Designing a minibinder for pyrimidine/purine nucleoside phosphorylase

The target is pyrimidine/purine nucleoside phosphorylase: MLNVNEYFEGRVKSIAFTNSQGVATVGVMEPGDYEFSTAKAEIMQVVSGALSVRLPEQEDWQTFAAGSRFDVPANSRFQVQISEQSAYLCYYLDEADA

The starting binder is: SLLRRFLDENPNVDEIQEGFAREAIEAFEERGPEAIEEAYRELKARASPRFLRALLRYLLRAAQ

The predicted pose of the binder on its target:
Amino acid sequence: MLNVNEYFEGRVKSIAFTNSQGVATVGVMEPGDYEFSTAKAEIMQVVSGALSVRLPEQEDWQTFAAGSRFDVPANSRFQVQISEQSAYLCYYLDEADA
Amino acid sequence: SLLRRFLDENPNVDEIQEGFAREAIEAFEERGPEAIEEAYRELKARASPRFLRALLRYLLRAAQ
């Protein structure tokens, strides 16, 4: 059963799903400033709009427009700034289950 | 690990909330029980109320 998850008082809404490629979320974000923390490493794909991101390995902000992607390390934190409603697809890199 | 056990006990937590949980659990492991109130303050406007309640309850048990 698919569930819509809400974060940041409803400014981010996402749906988690799993397929043969792995575990993923797809979501939409309102304009605003956000901070996310990671457990698993992530591959973020910008579907529509743009995300301005400050990644832990790079201390500068970078803007990722629709059609681009970026990686986020496991066990870290990153900031996102959104100037217009934007959509993303994120795959989470699975650690081998022990 | 504290994070893996939390996730096992709370199967409805998704990957975004897993990241928030790791942040809070890491702080608890580093600074002990005083990090619990900080986790509430940091996450109450970012995470869902149900998730936050479960996380705080878990950390309070771990502090015993």
């Amino acid at each position: 059963m698919l569930n819509v998850n809400e974060y940041f008082e409803g400014r981010v809404k996402s749906i988690a799903f799993t397929n043969s490629q792995g575990v993923a979320t797809v979501g939409v974000m309102e304009p605003g400033d956000y901070e996310f923390s990671t457990a698993k490493a992530e591959i973020m794909q910008v579907v529509s709009g743009a995300l301005s991101v400050r990644l832990p390995e790079q201390e500068d902000w970078q803007t990722f427009a629709a059609g681009s992607r970026f990686d986020v390390p496991a066990n870290s934190r990153f900031q996102v700034q959104i100037s217009e409603q934007s959509a993303y697809l994120c795959y989470y890199l699975d650690e081998a289950d022990a | 690990s504290l994070l893996r056990r939390f996730l096992d006990e709370n199967p409805n937590v998704d990957e975004i909330q897993e990241g928030f949980a790791r942040e809070a659990i890491e702080a608890f492991e580093e600074r002990g029980p005083e990090a619990i109130e900080e986790a509430y303050r940091e996450l109450k406007a970012r995470a869902s109320p149900r998730f936050l309640r479960a996380l705080l309850r878990y950390l309070l048990r771990a502090a015993q």

All structures and binding outcomes here are computed by a model rather than measured.

Problem 1. Binder R22 hydrogen-bonds to the backbone of target T38 and S76, and binder E23 to target S37. What does R22T/E23T do?

Solution. The modelled interface deteriorates sharply, leaving no reliable pose. Threonine may be too short or too unfavorable in a helix, but neither mutation is tested alone. The starting binder remains the parent sequence, the best so far.

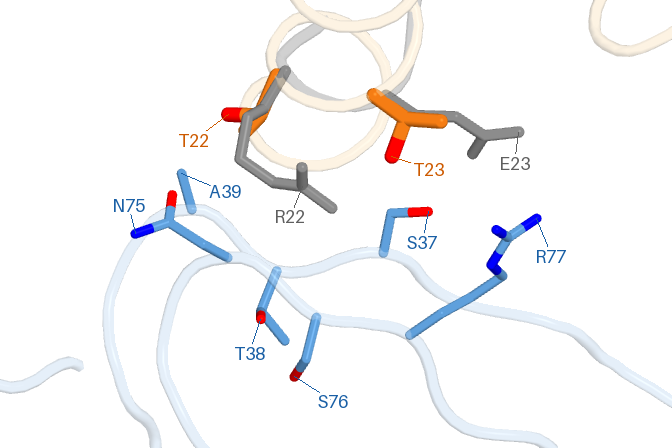
R22T/E23T laid onto the parent's pose, with old side chains gray, new ones orange and target residues, including S37, T38 and S76, blue. These views use one predicted model apiece and draw its polar contacts as dashes; the text counts only contacts that most of the models share.

Problem 2. Binder F20 rests against target Y7 and F8. How does F20Y fare?

Solution. It is predicted to bind more weakly. Its placement is uncertain, so a cost for burying the added hydroxyl is only a guess.

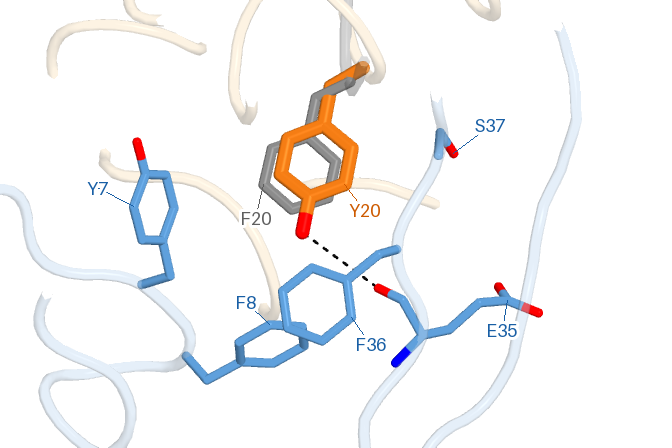
F20Y beside target Y7 and F8.

Problem 3. Binder E15 contacts target V23 and Y92, while binder R46 lies against target F8, their backbones hydrogen-bonded. What follows from E15F/R46L?

Solution. Predicted affinity falls. The model settles on no clear arrangement, so contacts cannot show which mutation is responsible.

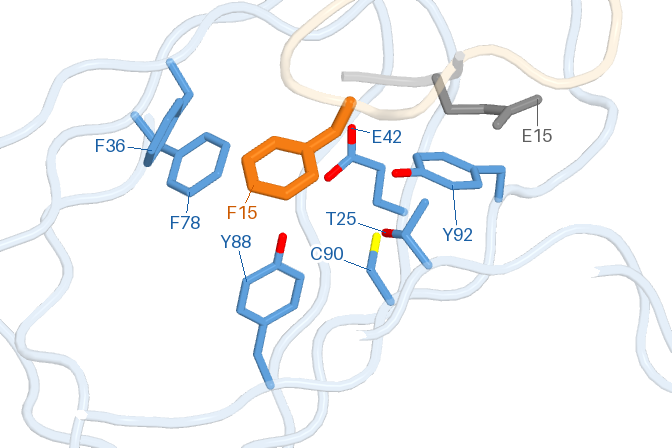
E15F near target T25, F36 and Y92.

Problem 4. What happens when E15P alone replaces that glutamate beside target V23 and Y92?

Solution. The modelled interface improves, and E15P joins the parent sequence. P15 sits against target T25 and Y92, while binder D14 trades its hydrogen bond to target N5 for packing against N5 and Y7. Proline probably suits both the start of the binder's second helix and this partly nonpolar surface.

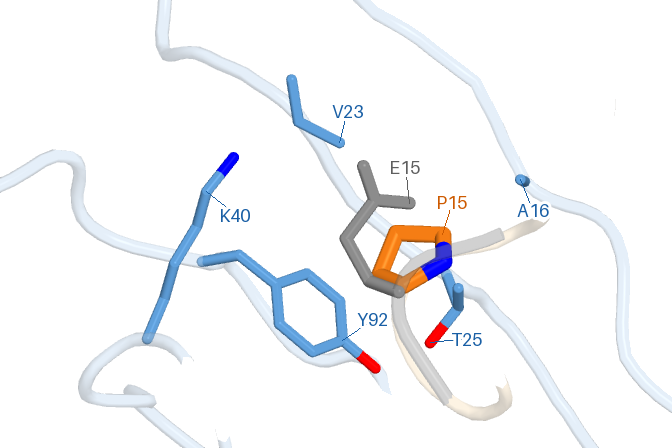
E15P near target V23, T25 and Y92.

Problem 5. Binder G19 only grazes target S37, T38 and A39. What is the effect of G19L?

Solution. The variant is far less likely to bind, by the model, and has no dependable pose. Glycine may let the helix approach more closely than leucine allows.

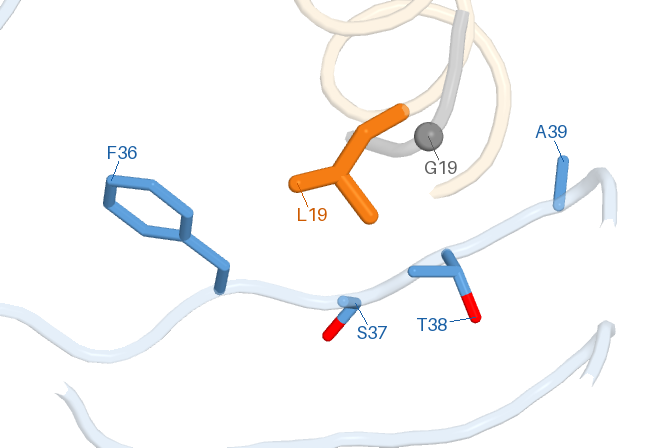
G19L beside target S37, T38 and A39.

Problem 6. Binder D14 touches target N5 and hydrogen-bonds to target Y7. Binder R46, besides contacting target F8, now forms a salt bridge with target E35. How does D14T/R46Q compare?

Solution. It comes out behind in the prediction. The hydrogen bonds to Y7 and F8 survive, but the packing at binder position 14 and the salt bridge disappear. Either loss could matter.

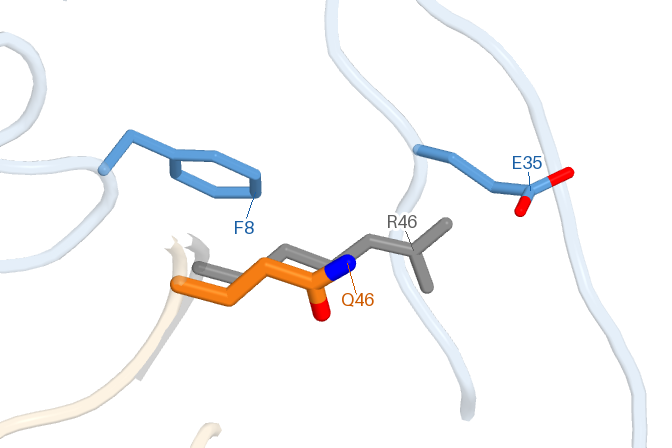
R46Q with target F8 and E35.

Problem 7. Binder Q17 leans on target Y7. What does Q17Y do?

Solution. Predicted affinity falls steeply. The ring may crowd Y7, though there is no trustworthy pose to confirm this.

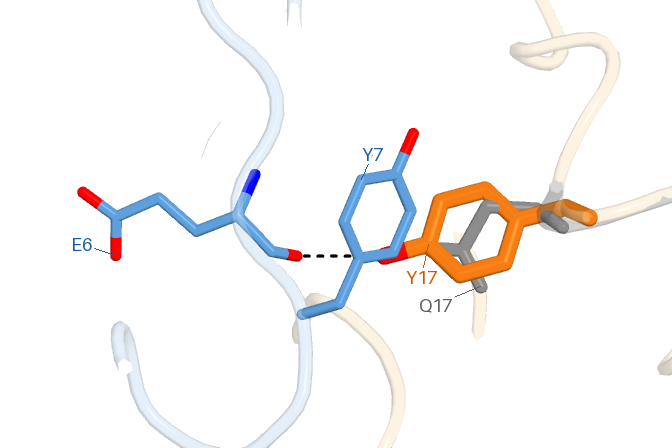
Q17Y beside target E6 and Y7.

Problem 8. Binder F20 contacts target F8, and binder R22 bonds to the backbone of target T38 and S76. What about F20N/R22N?

Solution. The modelled interface deteriorates greatly. N20 loses F8 and only brushes target S37. N22 keeps the T38 bond and exchanges the S76 bond for one to target N75. Lost aromatic packing is a plausible cause, but the mutations are not separated.

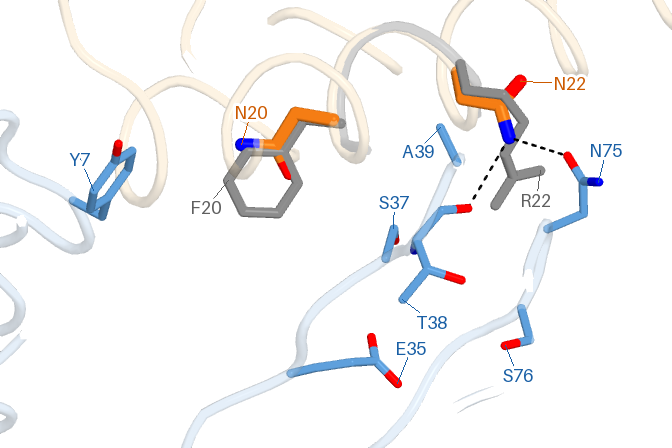
F20N/R22N among target Y7, S37, T38 and N75.

Problem 9. Binder G19 skims target S37 through A39, and binder R22 lies against target A39 and N75. How does G19Y/R22A fare?

Solution. It is predicted to bind much more weakly, with no settled placement. Bulk at position 19 may again obstruct the helix, and alanine cannot make arginine's side-chain hydrogen bonds.

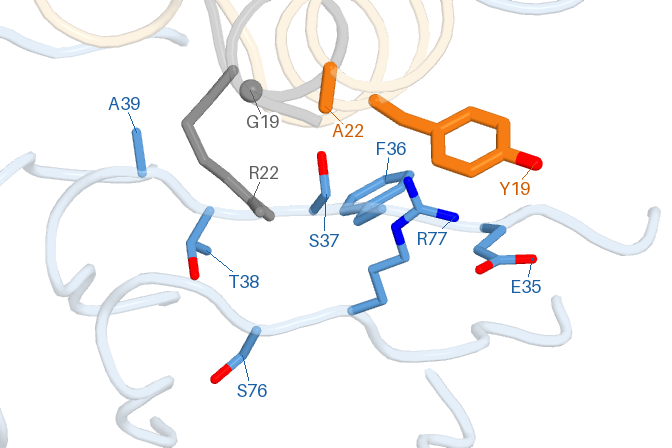
G19Y/R22A near target S37, T38, A39 and S76.

Problem 10. Binder P15 meets target T25 and Y92, and binder R46 engages target F8 and E35. What follows from P15V/R46Y?

Solution. The pair comes out far behind in the prediction, and its pose is unresolved. Losing proline's fit, arginine's charge or both could explain this.

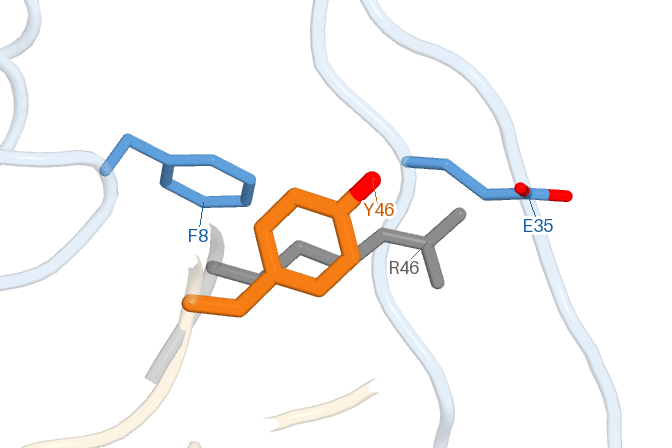
R46Y with target F8 and E35.

Problem 11. What happens when R46N alone replaces the arginine contacting target F8 and E35?

Solution. Binding becomes less likely, by the model. N46 retains the F8 contacts but loses the salt bridge, while binder A45 gains a backbone hydrogen bond with target E9. As with glutamine here, the missing charge pair is a likely cost, although binder D14 also loses packing.

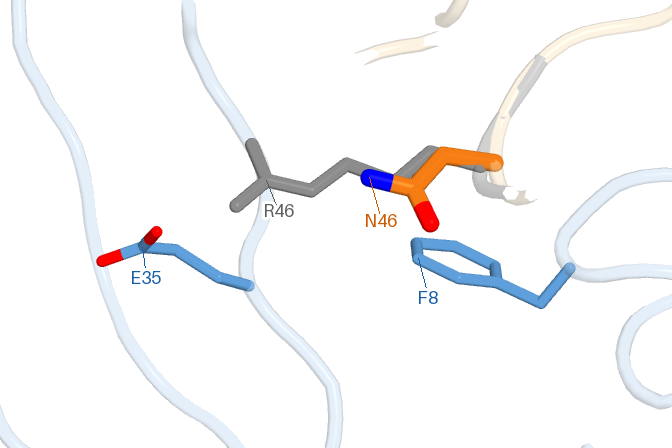
R46N with target F8 and E35.

Problem 12. Binder G19 lightly touches target S37 through A39, as binder A45 does target F8 and E9. What does G19H/A45Y do?

Solution. Predicted affinity falls sharply, and the model cannot place the binder reliably. This fits the other bulky replacements of G19, though A45Y may contribute.

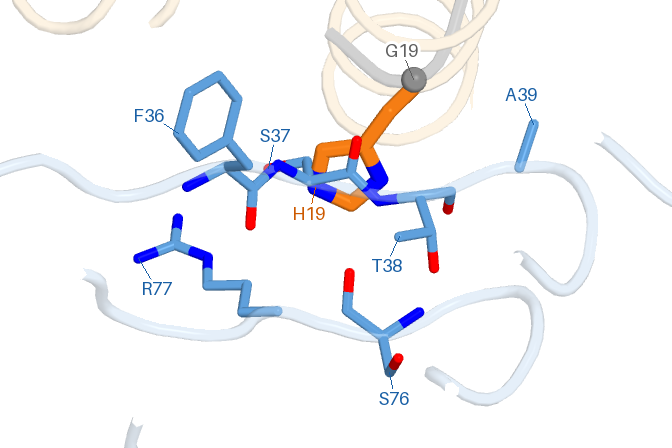
G19H laid onto the parent's pose, near target S37, T38 and A39.

Problem 13. Binder R22 bonds to the backbone of target T38 and S76, while binder A45, in a loop, grazes target F8 and E9. How does R22Q/A45P compare?

Solution. It is predicted to bind more tightly, and both mutations enter the parent sequence. Q22 gives up those backbone bonds, stays against target A39 and N75, and hydrogen-bonds to N75. P45 still makes little contact, but binder R46 gains a hydrogen bond to the backbone of target E35. Proline may steady the loop, yet neither mutation can be credited alone.

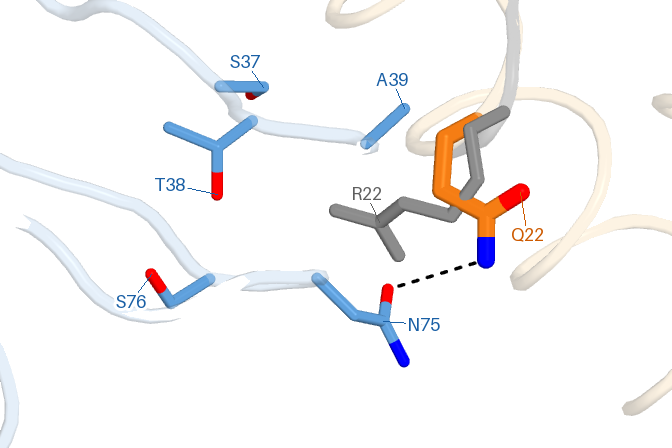
R22Q among target T38, A39, N75 and S76.

Problem 14. Binder D14 rests on target N5 and Y7 and hydrogen-bonds to Y7. What is the effect of D14P?

Solution. The modelled interface deteriorates severely, with no clear pose. Proline lacks a hydrogen-bonding side chain and may also distort the loop leading into the helix.

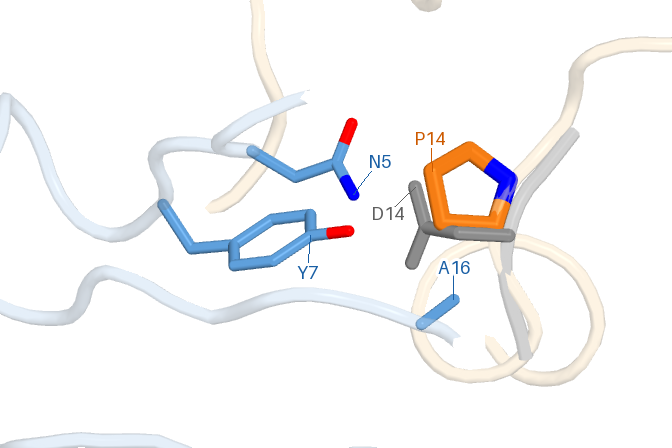
D14P near target N5, Y7 and A16.

Problem 15. Binder I16 contacts target Y7 and F36. Binder E23 hydrogen-bonds to target S37 and forms a salt bridge with target R77. What about I16F/E23Q?

Solution. The variant is much less likely to bind, by the model. F16 adds contact with target F8, and Q23 keeps the S37 bond, but the salt bridge vanishes and binder E18 leaves target A39. The lost charge, or a shift forced by the larger ring, may outweigh the added packing.

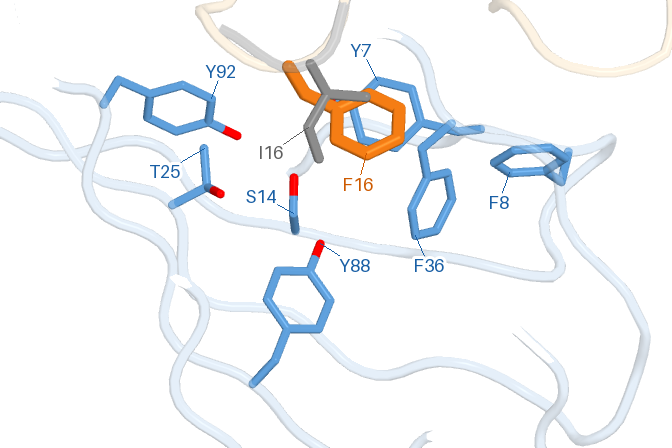
I16F among target Y7, F8 and F36.

Problem 16. Binder E26 scarcely reaches target N75, and binder L60, in the fourth helix, has no consistent target contact. How does E26Q/L60R fare?

Solution. Predicted affinity rises, and both mutations are kept. Q26 remains marginal and R60 makes no lasting contact, so the contacts do not explain the gain.

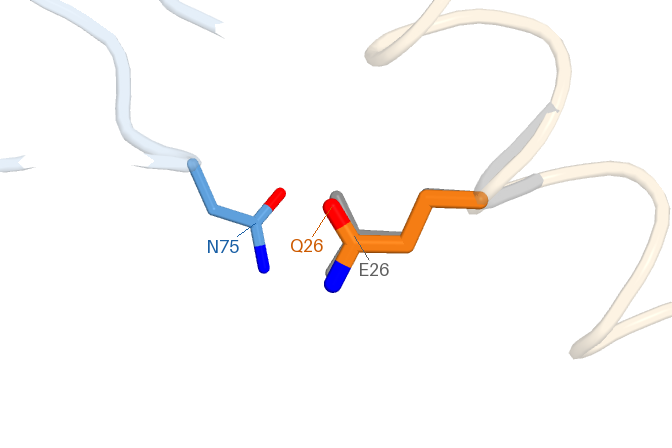
E26Q beside target N75.

The best design carries E15P/R22Q/E26Q/A45P/L60R and comes out far ahead of the start in the prediction: SLLRRFLDENPNVDPIQEGFAQEAIQAFEERGPEAIEEAYRELKPRASPRFLRALLRYLRRAAQ

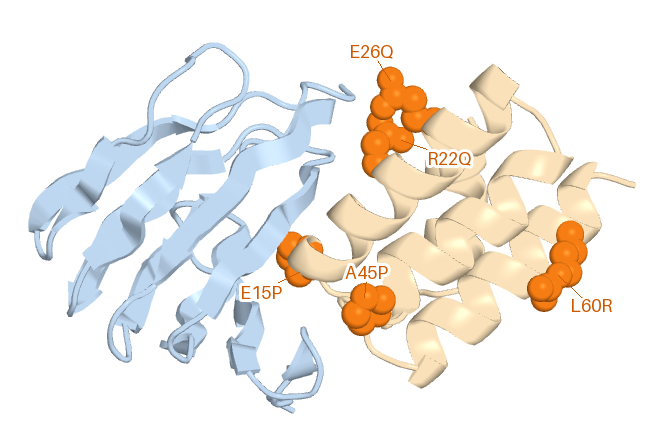
The final complex, with the target pale blue, the binder pale orange and side chains that differ from the start as orange spheres.

The predictions favor a binder whose second helix and nearby loops cover the target's aromatic residues. Binder D14 offers a hydrogen bond to target Y7, and compact P15 fits against target T25 and Y92. Aliphatic I16 meets target Y7 and F36, Q17 leans on Y7, and the nonpolar ring of F20 covers target F8.

Around that patch, they favor complementary charges, with acidic binder E23 facing target S37 and R77, and basic binder R46 pairing with target E35 while its backbone bonds to F8. Binder E18 and Q22 rest on target A39, although Q22 is supported only together with P45.

The predictions argue against bulk in place of binder G19, tyrosine at 17 or 20, proline at 14 and neutral replacements for R46.